User: A phenylalanine in one of the target's loops sits at the heart of this site, with tyrosines and acidic residues nearby. The target is a Corynebacterium RelE family toxin from a type II toxin-antitoxin system, and the binder is a nanobody, numbered sequentially along its chain.

Target: MKFTKQATKELRKIRQGNPDIFRKIRESIKDLAENPFPNGYKKLKGEDDAYRIRVGSYRVLYTVKDAELLIEVFRVGPRGDVYKHITQ

Starting nanobody: QVQLQESGGGLVQAGGSLRLSCAASGSISTILQTGWYRQAPGKQRELLASILANGKTTYADSVKDRFTISRDNAKNTVYLQINSLKPEDTAVYYCNSNISLRGGSSDEYWGQGTQVTVSS

Structure prediction before any mutation:
Amino acid sequence: MKFTKQATKELRKIRQGNPDIFRKIRESIKDLAENPFPNGYKKLKGEDDAYRIRVGSYRVLYTVKDAELLIEVFRVGPRGDVYKHITQ
Amino acid sequence: QVQLQESGGGLVQAGGSLRLSCAASGSISTILQTGWYRQAPGKQRELLASILANGKTTYADSVKDRFTISRDNAKNTVYLQINSLKPEDTAVYYCNSNISLRGGSSDEYWGQGTQVTVSS
């Protein structure tokens, strides 16, 4: 499992500002390594290979590629923030 | 363009079995995940079983003793073997797959469904 520089920065900020939600986000990301299509996932329309899960008011945006189910988390943040640069 | 087509449904007596098929066609590189669902009239669609590209399977508790999901990658087909059928299993059965295309991105696809009717 890989993280982009932006996702890493976002996770660091969340850890500083809300450690409780950070812990829940971390556990949900860990679960993605076992199953990248957990209950409540959605495909992001207009974005290649991209999916999201919800953790409270936060979203984790990730890609899944190849038969090995390679995961890259590329955004983590509140709903209003993570979709600013995603077009359909 | 990818199409999913379910087949293998029909009318069967209680205690019988059916093998449902979900065949994917198109310029497919990998079926990342397939889930089998069902929906009876007036009820919500429910997930029955799933299979990942790495072969890992998951089953709903209500069906895990009677249903078996499997795949044939050479045919781009996922199967659901449904045994010991009861009238309560009567529903439209759907497959849903996340599929990676050759030279392209992945997306989610739904089949149109196949009717299973179990008579007492």

How do they meet?

Reply: All structures and binding effects here are computed predictions, not experimental findings. That phenylalanine, F37, touches the binder's L32 and Q33 in CDR1 and N98 in CDR3. CDR2 meets the target's E34, A67 and L69, while CDR3 hydrogen-bonds to its Y41, D48, D49 and Y51. Each mutant is compared with the parent, the best design so far.

User: Can A53L + S106A out-bind the parent?

Reply: No, it is predicted to fall far short. In the parent, A53 rests against the target's A67 and L69, and S106 hydrogen-bonds to the target's D49 and Y51. Leucine may crowd the first spot, and alanine lacks serine's hydroxyl, but the mutant has no reliable pose to confirm either explanation.

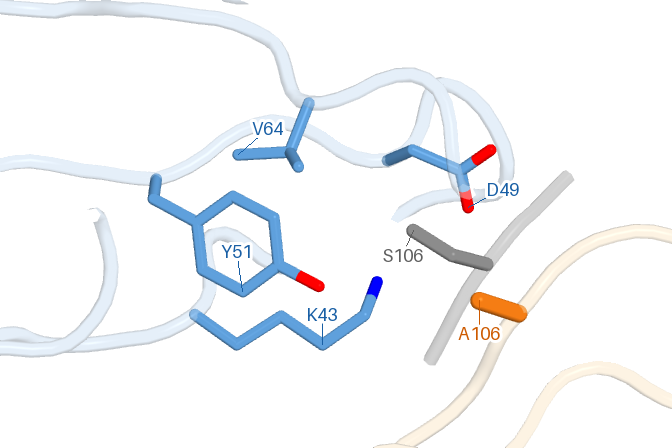
S106A near the target's D49 and Y51, with the old side chain gray, the new one orange and target residues blue. In every panel, a dashed line is a polar contact in that particular model; only those that persist from model to model count as bonds in the text.

User: Does A53D + S105N retain less affinity?

Reply: Yes, far less is predicted, and its placement is uncertain. Aspartate puts a charge where the binder's A53 meets the nonpolar target residues A67 and L69, which is plausibly costly. Replacing S105 may also disturb its hydrogen bond to the target's D48.

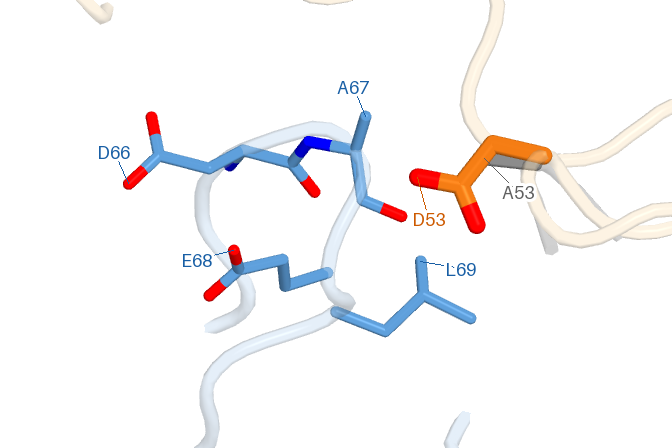
A53D near the target's A67 and L69, with the mutant laid onto the parent's pose.

User: Does S105R + S106N impair binding?

Reply: No, it improves predicted binding and becomes the parent. In CDR3, R105 replaces serine's hydrogen bond to the target's D48 with a salt bridge. N106 keeps hydrogen bonding to the target's D49 and Y51 and adds bonds to the backbone of D48 and V64. A positive charge and a longer polar side chain seem to suit this acidic patch, though their contributions cannot be separated.

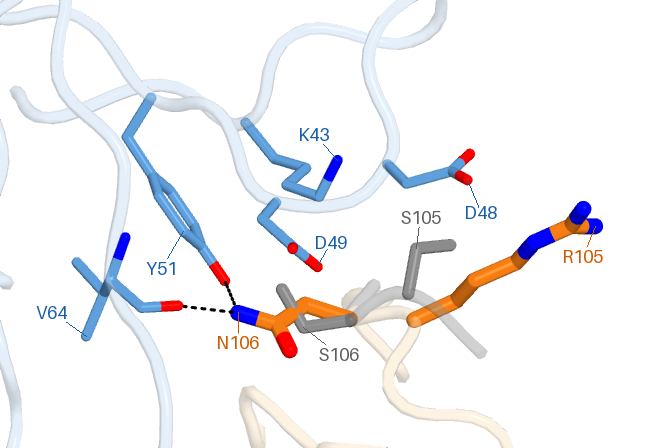
S105R and S106N beside the target's D48, D49, Y51 and V64.

User: Is T30I + N98V expected to enhance or reduce affinity?

Reply: It is expected to reduce it sharply. I30 touches the target's A67, as threonine does. V98 stays against the target's F37 and Y41 but loses contact with Y51, along with asparagine's hydrogen bonds to both tyrosines. The binder's N96 also loses its bond to Y41. Uncompensated loss of these bonds may explain the drop.

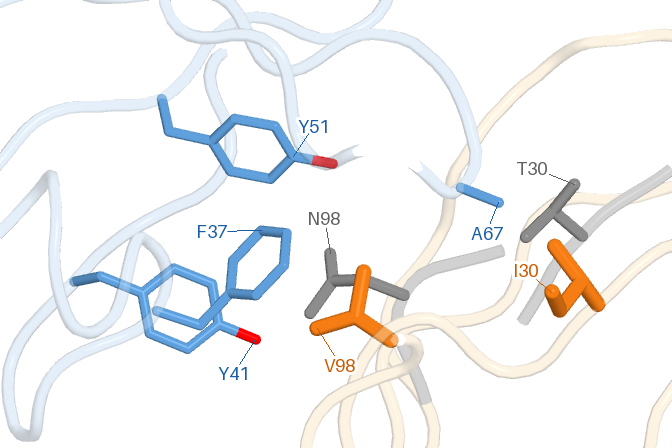
T30I and N98V with the target's F37, Y41, Y51 and A67.

User: What is the impact of L52P + N54M on binding strength?

Reply: Predicted strength decreases greatly. In CDR2, L52 lies against the target's N35, P36 and L69, whereas proline only grazes E34 and N35. M54 makes firmer contact with the target's L69 than asparagine does, but the binder's K56 loses a bond to the target's E34 backbone. Proline probably leaves leucine's space unfilled and may distort the loop.

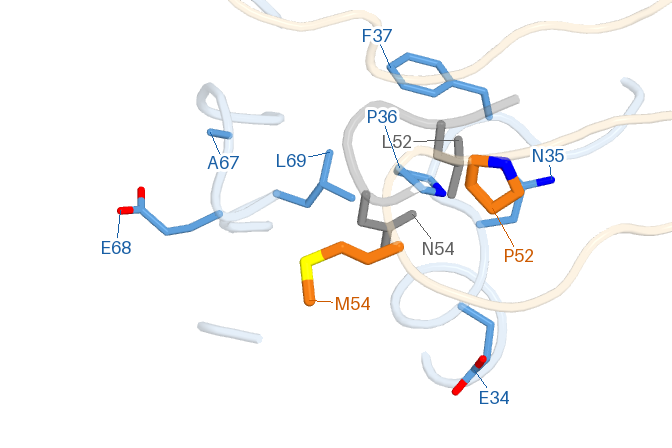
L52P and N54M near the target's E34, N35, P36 and L69.

User: Does Q33R + N98D weaken or strengthen the association?

Reply: It weakens it greatly in the prediction. Both positions leave the target's F37 for L69, and the hydrogen bonds from the binder's N96, N98 and E108 to the target's Y41 vanish. The aromatic patch may accommodate these charges poorly.

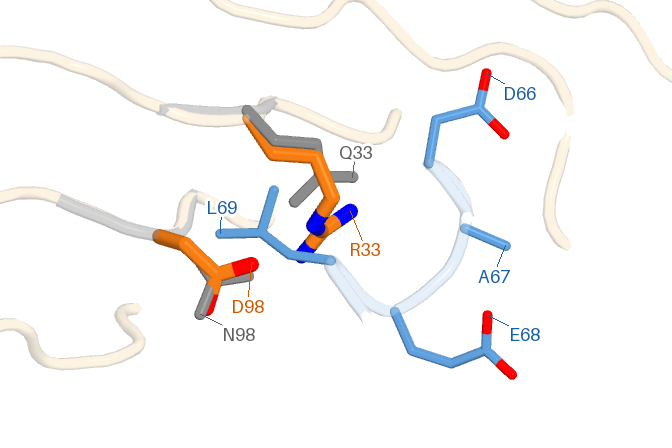
Q33R and N98D near the target's A67 and L69, with the parent laid onto the new pose.

User: Can L52F + N98G bind more tightly than the parent?

Reply: No, it falls far short in the model, with no trustworthy pose. Glycine removes the side chain that meets the target's F37, Y41 and Y51. Phenylalanine may also be too bulky for leucine's place beside the target's P36 and L69.

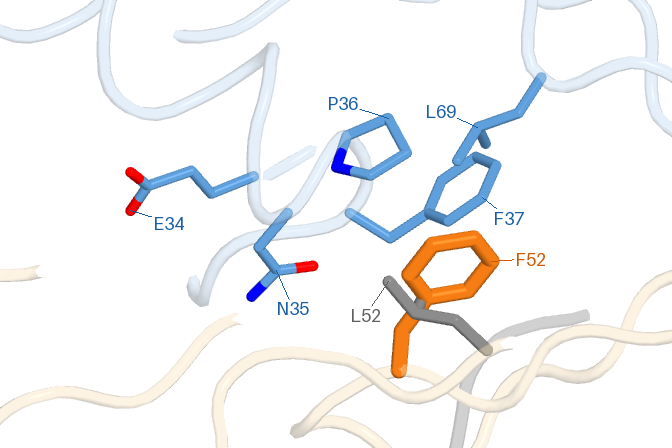
L52F near the target's N35, P36 and L69.

User: Does N98I + R105Y hold less affinity?

Reply: Yes, much less is predicted. I98 touches the target's F37 and Y41 but cannot hydrogen-bond through its side chain, and it loses Y51. Y105 gives up the salt bridge to the target's D48 and merely brushes D49. Losing polar contacts in both places is the likely cost.

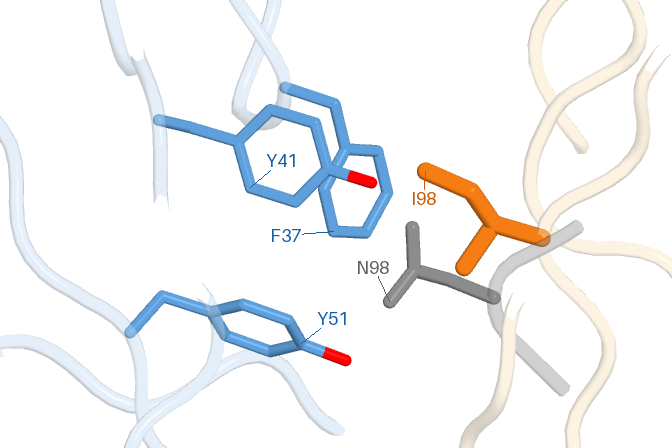
N98I among the target's F37, Y41 and Y51.

User: Is binding impaired by L32F + N98I?

Reply: Yes, predicted binding is badly impaired. F32 adds the target's V64 and D66 to leucine's contacts with F37 and L69. However, the pose shifts, the binder's L52 comes off the target's P36 and L69, and I98 lacks asparagine's bonds to the tyrosines. The larger ring may gain its contacts by displacing the rest of the binder.

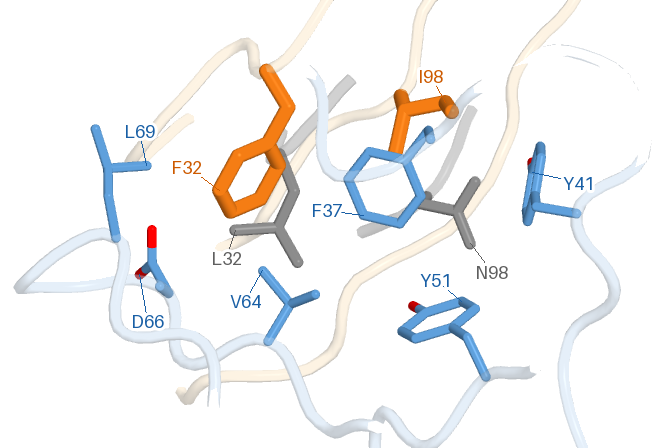
L32F and N98I with the target's F37, Y41, V64, D66 and L69.

User: Should L32Y + N98H raise or lower affinity?

Reply: It is expected to lower it steeply. Both swaps put rings where smaller binder side chains meet the target's F37. Crowding is possible, but the model cannot place this mutant with confidence, so the cause stays open.

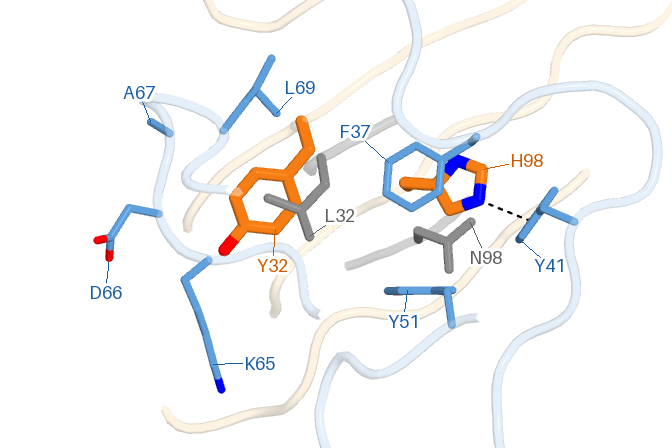
L32Y and N98H near the target's F37, Y41, Y51 and L69.

User: What does N98L + G104Y do to binding strength?

Reply: Computed strength decreases greatly. L98 touches the target's F37 and Y51 but loses Y41 and the hydrogen bonds to both tyrosines. The binder's N96 also lets go of Y41. Y104 finds no lasting partner, where glycine skims the target's D49, so its ring seems to offer nothing in return.

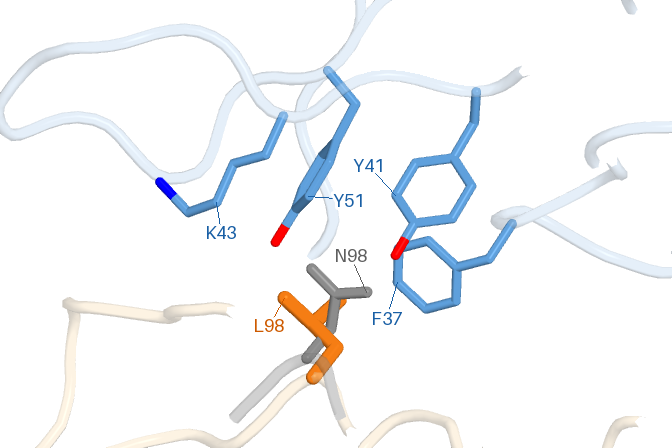
N98L among the target's F37, Y41 and Y51.

User: Does Q33I + R105E loosen or tighten the association?

Reply: It is predicted to loosen it severely. I33 keeps glutamine's contact with the target's F37, but E105 puts a negative charge beside the target's D48, probably turning attraction into repulsion. The binder's N96 and N98 also lose some contact with the target's Y41.

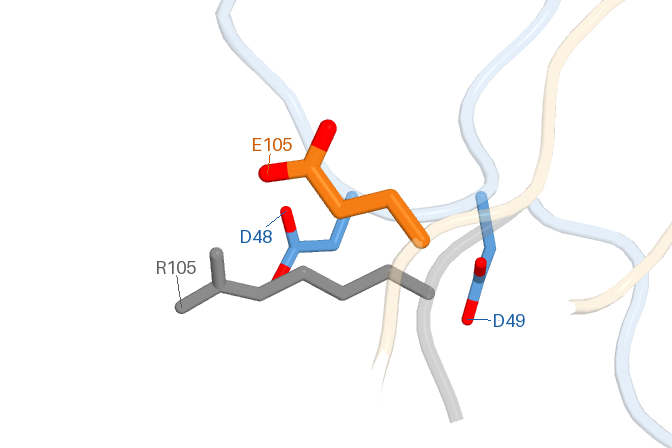
R105E beside the target's D48 and D49.

User: Can Q33F + N98V out-bind the parent?

Reply: Yes, it is predicted to, and it becomes the parent. F33 touches the target's Y41 as well as F37. V98 gives up asparagine's hydrogen bonds but nestles against the target's F37, Y41 and Y51, although the binder's L32 leaves F37. The same valine fares badly alongside T30I, so context matters. Phenylalanine and valine may together cover the aromatic patch well enough to repay the lost bonds.

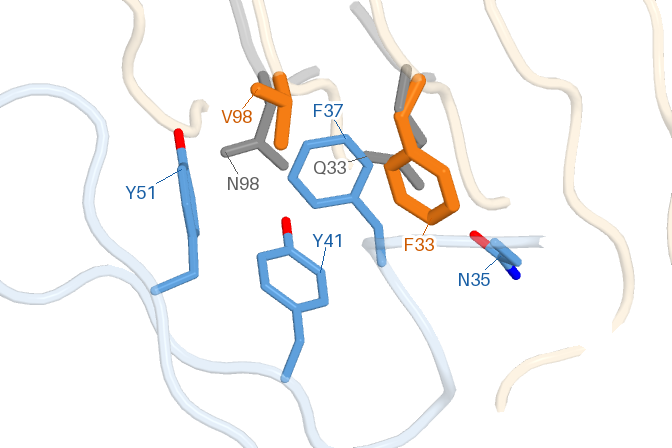
Q33F and N98V against the target's F37, Y41 and Y51.

User: Does L52E + G104S retain less affinity?

Reply: Yes, far less according to the model, which settles on no dependable pose. Glutamate brings a charge to leucine's place by the target's P36 and L69, not far from its acidic E34. Serine replaces a glycine that hardly meets the target but may give CDR3 useful flexibility.

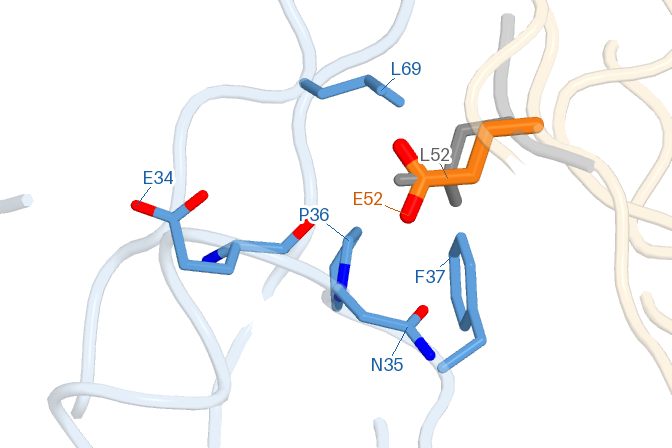
L52E near the target's E34, P36 and L69.

User: Does L52N + D107T impair binding?

Reply: Yes, predicted binding is heavily impaired, and the pose is unresolved. The binder's D107 only grazes the target's K43 and Y51, so suspicion falls on L52. Asparagine is similar in size but polar, and probably a poor partner for the target's P36 and L69.

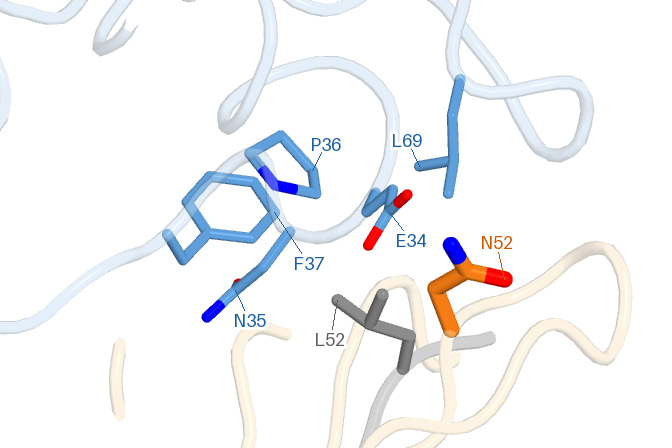
L52N near the target's N35, P36 and L69.

User: Is S50G + K56V expected to enhance or reduce affinity?

Reply: It is expected to reduce it. V56 cannot make lysine's salt bridge to the target's E34, and G50 loses serine's faint contact with the target's N35. The binder's V98 also slips off the target's Y51. New contacts, including a hydrogen bond from the binder's L47 backbone to the target's N39, apparently do not compensate.

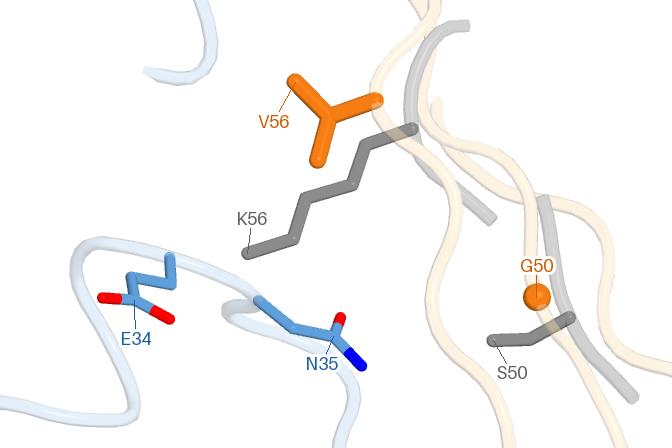
S50G and K56V near the target's E34 and N35.

User: Which design is best overall?

Reply: The one carrying Q33F + N98V + S105R + S106N. It is predicted to bind far better than the starting nanobody, and its interface is modelled with confidence.

Final nanobody: QVQLQESGGGLVQAGGSLRLSCAASGSISTILFTGWYRQAPGKQRELLASILANGKTTYADSVKDRFTISRDNAKNTVYLQINSLKPEDTAVYYCNSVISLRGGRNDEYWGQGTQVTVSS

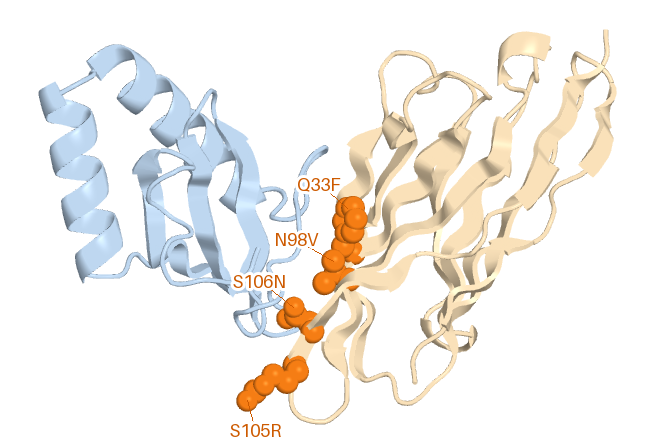
The final complex, with the target pale blue, the binder pale orange and side chains that differ from the start as orange spheres.

User: What does this target want from a binder?

Reply: The predictions favor covering the target's F37, Y41 and Y51 with an aromatic residue at binder position 33 paired with a compact hydrophobic one at 98. The binder's N96 and E108 supply hydrogen bonds to Y41 alongside them. They also favor leucines at 32 and 52 against the target's L69, with L52 reaching N35 and P36.

Around that core, they favor positive charges facing the target's acids: the binder's K56 opposite E34 and R105 opposite D48. Position 106 suits a polar side chain such as asparagine, bonding to the target's D49, Y51 and V64 backbone.

They disfavor a negative charge at binder position 105, charges on the aromatic patch, rings at 32, bulk or charge at 53, and every replacement tried for L52. Removing N98's hydrogen bonds pays off only alongside F33 among these mutants. Since all swaps come in pairs, these preferences for single positions remain inferences.